# Nanobody replacements against a Pseudomonas Hpt domain

A mostly helical surface that mixes leucine and phenylalanine with charged and polar side chains poses two problems: a binder must cover the hydrophobic groups and satisfy the hydrogen bonds beside them. Here that surface belonged to an Hpt domain-containing protein from Pseudomonas aeruginosa, and the binder was a nanobody. All structures and outcomes were computed, and none was measured.

Target sequence: MTPDQMRDASLLELFRLEAEAQTQVLNAGLMALERSPTQADQLEACMRAAHSLKGAARIVGLDAGVRVAHVMEDCLVEAQDGRQC

Starting nanobody: QVQLVESGGGLVQAGGSLRLSCAASGYTDGILAMGWFRQAPGKEREGVAAMTLASGVTLYADSVKGRFTISRDKGKNTVYLQMDSLKPEDTATYYCAAIEVDDGGGIIAHWGQGTQVTVSS

Folding the sequences together gives this model.
């Protein structure tokens, strides 16, 4: 069962749509953080969005998207700890 | 180490409804999507419905659009498949799936044991 489900065209489409949605969430969250950089709820939401974007980008094979999402995730972890990216 | 427990299958007359449930437990932090697949005897397994857990994006097979609805409880790793206007051709074993990804971009699927849905004329 595993090999045929790994490359299902429906799953690729699902995760392409997920990546688009999570990019919008991340954009909105980063704009909100520019106004209020220390809101814990906004930082957490951006972390979840970056993590989800990284997963979706891996599935659809967007290597640049994986790297960008990973860097954003690292920056958001630093911001939660009160550090600058 | 993800366990999936399905419920809600059974026998129903054409035109009737069933609601399937799938509860995920164990180490669930990496799950990106959950969904339903089905397989009738002598046929290939086919995807029925799936949704992503972060955005809630859904896709449906053309054969079930407008009749089936996938949903989840917020904050829980339980997904549902509401099946309305059931037809004899919907008869199959329905499998819940939980989807993760490994570091190399490979899809990892966890499967339930399946629940039988039988739709009589």
């Amino acid at each position: 069962m595993t090999p045929d489900q790994m490359r299902d065209a429906s799953l690729l489409e699902l995760f392409r749509l997920e990546a688009e949605a999570q990019t919008q969430v991340l954009n909105a969250g980063l704009m909100a953080l520019e106004r209020s950089p220390t809101q814990a709820d906004q930082l957490e939401a951006c972390m979840r969005a970056a993590h989800s974007l990284k997963g979706a980008a891996r599935i659809v094979g967007l290597d640049a998207g994986v790297r960008v999402a990973h860097v954003m995730e690292d920056c958001l972890v630093e911001a939660q700890d009160g550090r600058q990216c | 180490q993800v366990q999936l427990v399905e419920s809600g299958g059974g026998l129903v007359q054409a035109g009737g409804s069933l609601r399937l449930s799938c509860a995920a437990s164990g180490y669930t932090d990496g799950i990106l999507a959950m969904g339903w697949f089905r397989q009738a005897p002598g046929k290939e397994r086919e995807g029925v419905a799936a949704m992503t857990l972060a955005s809630g994006v859904t896709l449906y097979a053309d054969s079930v659009k407008g009749r089936f609805t996938i949903s989840r409880d917020k904050g829980k790793n339980t997904v549902y498949l509401q099946m309305d206007s059931l037809k004899p051709e919907d008869t199959a074993t329905y499998y819940c799936a939980a989807i993760e990804v490994d570091d190399g971009g490979g899809i990892i699927a966890h499967w339930g044991q399946g629940t039988q849905v039988t739709v009589s004329s």

Numbering runs sequentially along each chain, without an antibody scheme. Every replacement was in the binder, and each mutant was built on the running best.

## 1. G30S + L32I

Scoring of G30S + L32I, both in CDR1, placed the mutant below the running best in predicted binding. The new serine grazed target H51, and isoleucine retained the leucine's packing against target F15 and G55. The pose shifted: binder V101 left target R58, and binder G105 gained a backbone hydrogen bond to it. Neither replacement could be blamed alone.

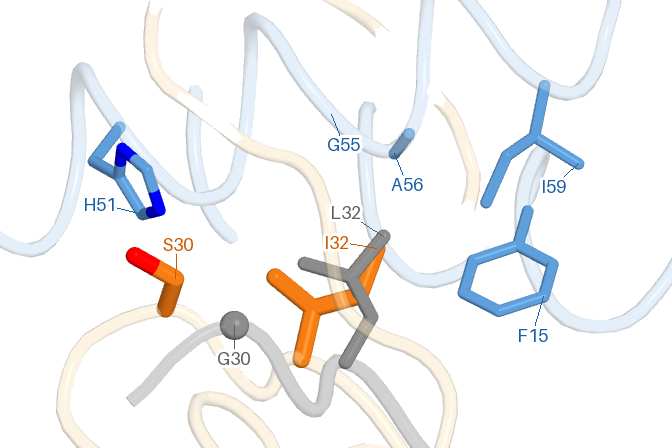
G30S + L32I near target F15, H51 and G55, with old side chains gray, new ones orange and target residues blue. The close-ups each come from a single predicted structure, whose polar contacts are dashed; a bond that most other predictions lack is treated as absent in the text.

## 2. A54K

Following A54K in CDR2, the target was predicted to be bound less well. The alanine had lightly brushed target E18, Q22 and S52, whereas lysine yielded no reliable pose. Its length may have outweighed any attraction to the glutamate.

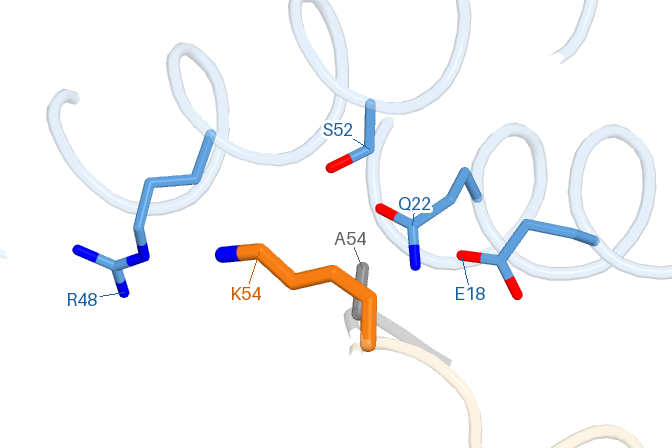
A54K beside target E18, Q22, R48 and S52.

## 3. D103T

With D103T applied to CDR3, computed binding stayed about flat. Both residues made only marginal contact with target R58, suggesting that the negative charge contributed little.

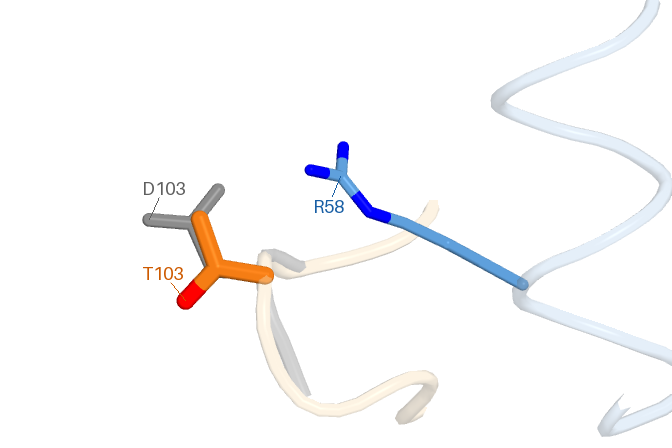
D103T beside target R58.

## 4. G106P + I107V

The G106P + I107V mutant, modelled with the target, seemed no different as a binder. In CDR3, proline replaced a glycine without steady contacts, packed against target L11, L12, F15 and I59, and formed a backbone hydrogen bond to target R7. Binder residue 107 moved from target L11 and I59 to M1, Q5 and R7. Packing lost by binder L32, A33 and V57 may have offset the gains.

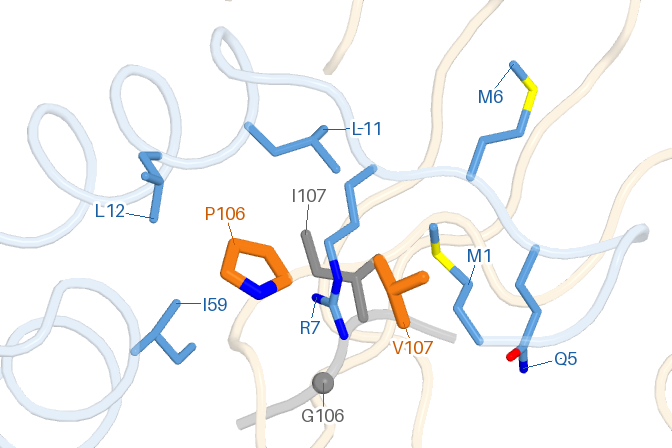
G106P + I107V near target R7, L11 and I59, with the old binder overlaid on the new pose.

## 5. G30S + L32F

G30S + L32F ranked below the running best in predicted binding. No dependable pose emerged. An aromatic ring may have been too bulky where leucine had met target F15 and G55, although the serine was not tested separately here.

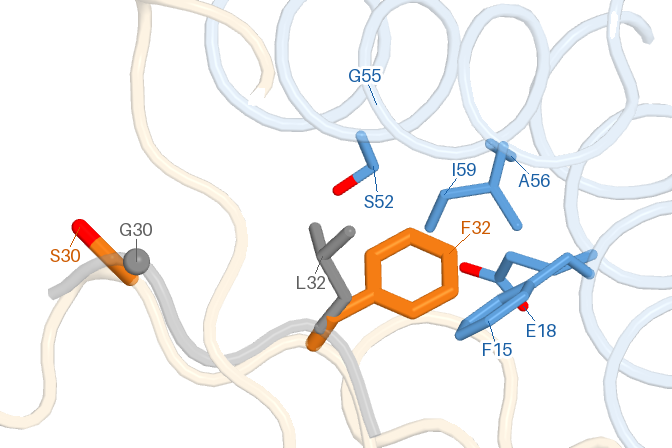
G30S + L32F near target F15, S52 and G55.

## 6. L32I + D103Y

Following L32I + D103Y, the target was predicted to be bound better, and this mutant became the running best. Isoleucine kept the packing against target F15 and G55. Whereas aspartate had only grazed target R58, tyrosine packed against target H70, hydrogen-bonded to D74 and made backbone hydrogen bonds to K54 and H70.

The pose shifted, giving binder G30 and V101 backbone hydrogen bonds to target H51, while V101 left target R58 and I59. This polar network plausibly helped, but neither replacement was isolated.

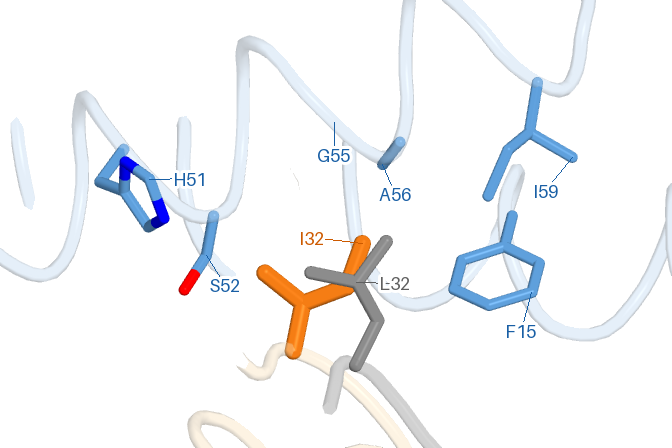
L32I near target F15, H51 and G55.

## 7. D29W + G105K

With D29W + G105K applied, predicted binding fell sharply. Binder D29 in CDR1 had skimmed target H51, and binder G105 in CDR3 had made a backbone hydrogen bond to target R58. The mutant could not be placed reliably. Tryptophan's bulk or lysine's charge beside the arginine might have been responsible.

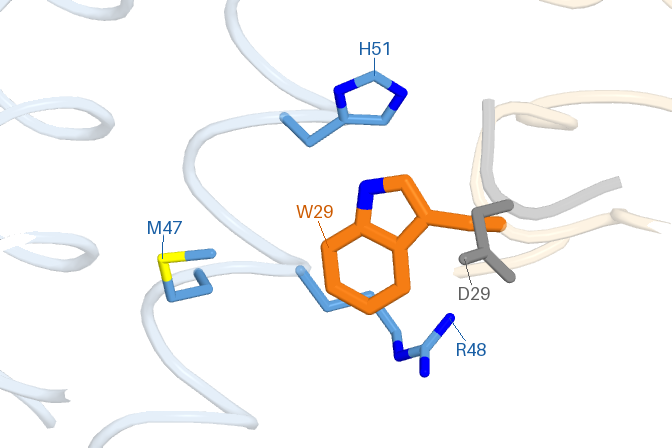
D29W beside target M47, R48 and H51.

## 8. G30S + S55P

The modelled G30S + S55P mutant seemed a much weaker binder. Binder G30 had hydrogen-bonded through its backbone to target H51, and binder S55 in CDR2 had bonded to target E18 and Q22. No credible complex was obtained. Proline lacks both a hydroxyl and a backbone NH, so it probably could not sustain the serine's bonds.

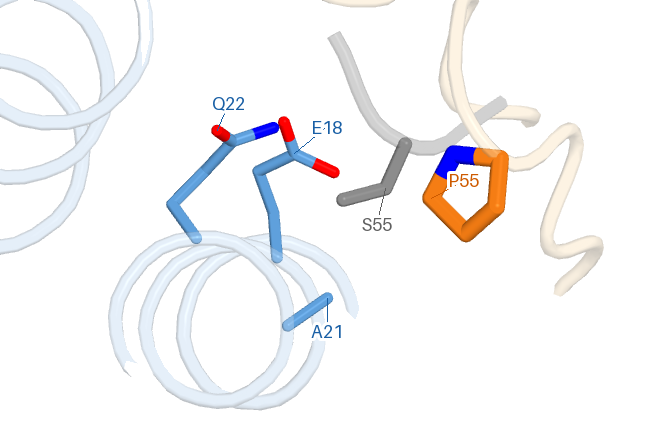
S55P beside target E18, A21 and Q22.

## 9. A54L + S55R

Scoring put A54L + S55R far below the running best in predicted binding. The alanine had packed against target Q22, next to the serine's bonds to target E18 and Q22. The mutant's pose was unresolved, consistent with this CDR2 turn having little room for large side chains.

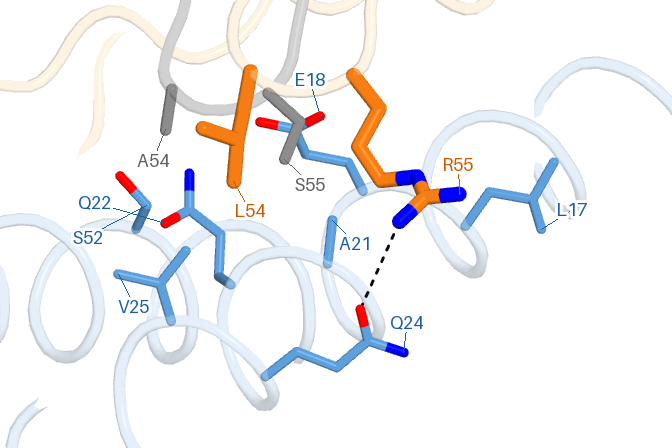
A54L + S55R near target E18, A21 and Q22.

## 10. G30S

Following G30S alone, the target was expected to be bound about equally well. Serine preserved the backbone hydrogen bond to target H51, and binder A109 gained contact with target M1. This tolerance pointed to proline as the likely cause of the loss in mutant 8.

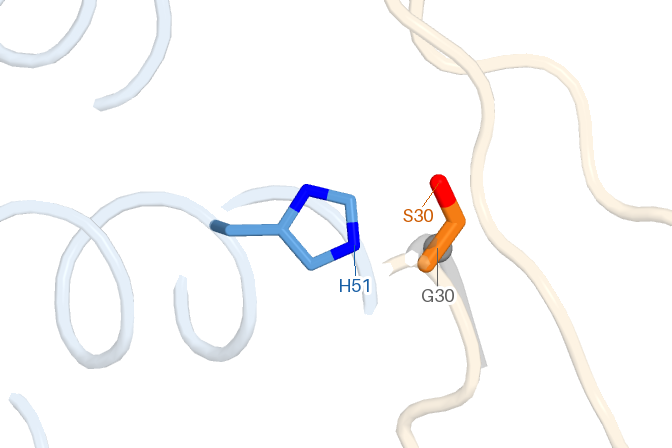
G30S beside target H51.

## 11. L59S

With L59S applied to CDR2, computed binding went up, and the mutant became the running best. Leucine had packed against target S10, L11 and L14; serine kept only S10 and L14. The contacts did not explain the gain, though a small polar residue may have relieved crowding.

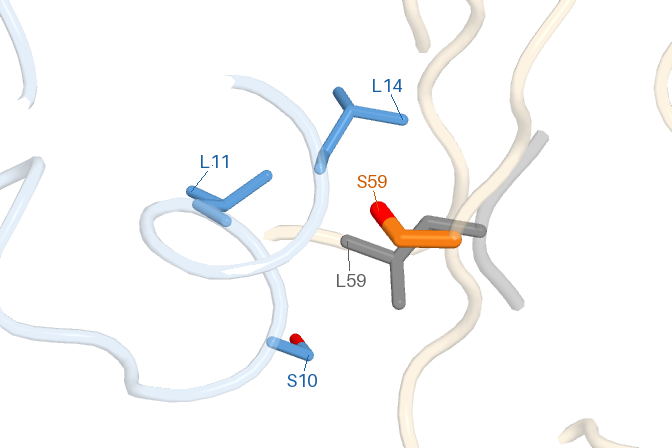
L59S beside target S10, L11 and L14.

## 12. G30D + S59P

In the model, G30D + S59P seemed a much weaker binder. The glycine's bond to target H51 and the serine's packing against target S10 and L14 gave way to an uncertain pose. Aspartate added charge at the interface and proline may have distorted the binder strand, but their effects were inseparable.

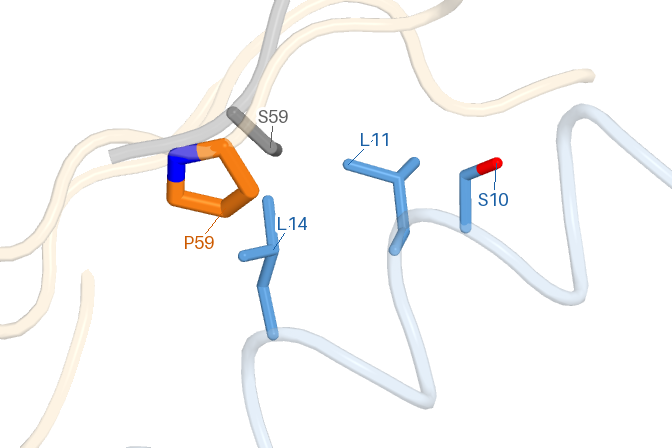
S59P beside target S10, L11 and L14.

## 13. M51F + V57L

M51F + V57L, both in CDR2, ranked above the running best in predicted binding and took its place. Binder residue 51 had no steady target contact before or after, so any effect was presumably indirect. Valine had packed against target L14 and L17, while the longer leucine met L17 and E18. Binder F37 gained packing against target L11, and binder I99 left target M1. Credit could not be divided.

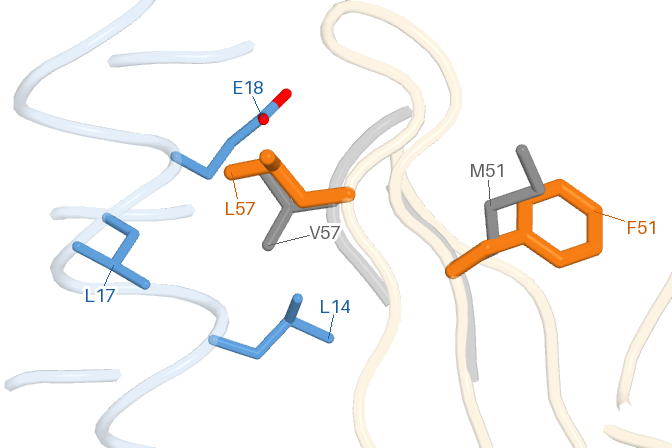
M51F + V57L near target L14, L17 and E18.

## 14. L57V + Y103D

Following the reversions L57V + Y103D, the target was predicted to be bound about as well. Valine retained target L17 and E18. Aspartate kept the backbone bonds to target K54 and H70 but lost the ring packing and the bond to D74. Elsewhere, new bonds to target D8 and S10 accompanied losses at E18 and Q22. Neither larger side chain therefore appeared essential.

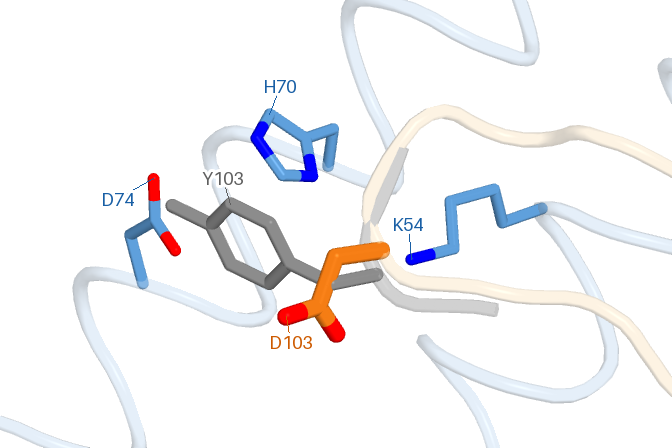
Y103D beside target K54, H70 and D74.

## 15. T58D + G105R

With T58D + G105R applied, predicted binding dropped steeply. Binder residue 58 in CDR2 remained in slight contact with target L14. Arginine lost the glycine's backbone bond to target R58, and binder Y103 lost its bond to target K54. As in mutant 7, a long cation may have been unsuited to this basic patch, though both mutants carried a second replacement.

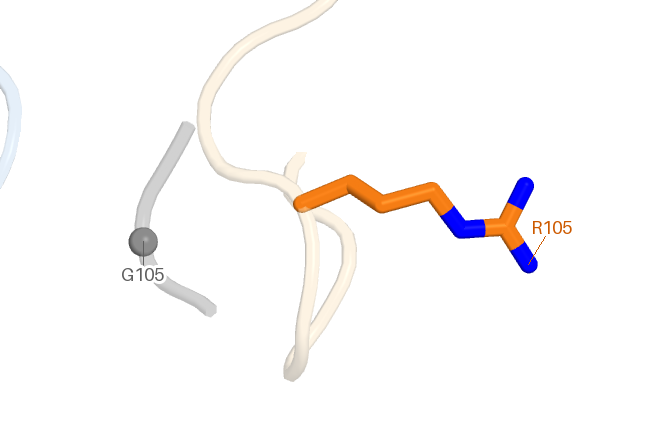
G105R with the old binder overlaid on the new pose and no target residue close enough to draw.

## 16. I32L + S59Y

The modelled I32L + S59Y mutant seemed a far weaker binder. Leucine added target F15 to isoleucine's contact with G55, and tyrosine added target S10 to serine's contact with L14. However, binder G30 lost its bond to target H51, and binder A54 and L57 left target Q22 and E18, respectively. The added packing apparently did not compensate.

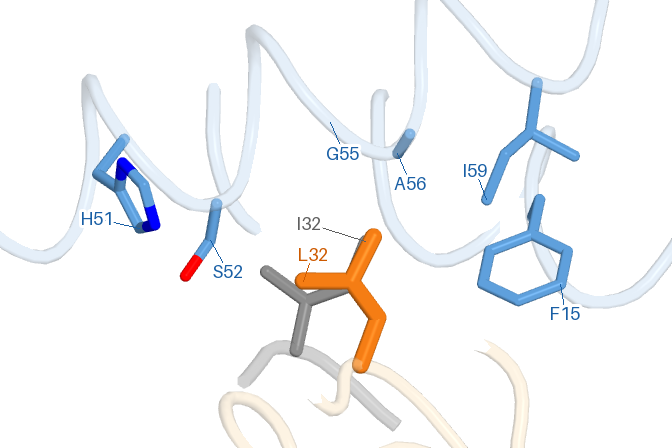
I32L near target F15, H51 and G55.

## Final design and site preferences

Mutant 13 was the overall best, carrying L32I, M51F, V57L, L59S and D103Y. Its predicted binding was far better than the start's, and its interface was modelled with moderate confidence.

Final nanobody: QVQLVESGGGLVQAGGSLRLSCAASGYTDGIIAMGWFRQAPGKEREGVAAFTLASGLTSYADSVKGRFTISRDKGKNTVYLQMDSLKPEDTATYYCAAIEVDYGGGIIAHWGQGTQVTVSS

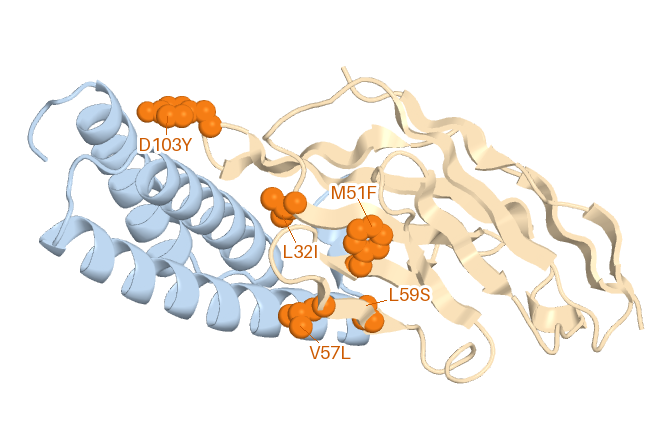
The final complex, with the target pale blue, the binder pale orange and side chains differing from the start as orange spheres.

The predictions favored hydrophobic cover of target L11, F15, L17, G55 and I59 by binder F37, A33, L57, I32 and I107, respectively. They favored small residues in CDR2: hydroxyl-bearing T52 and S55 for target E18 and Q22, alanine at binder 54, and serine at binder 59 against target L14.

Backbone hydrogen bonds from binder G30, V101, D102, Y103 and G105 engaged target H51, K54, H70 and R58. Binder position 30 tolerated serine, and 103 appeared to accept tyrosine or aspartate. On evidence mostly from paired replacements, the predictions disfavored bulk at binder 54, 55 and 59, phenylalanine at 32, proline at 55 or 59, and long cations at 105.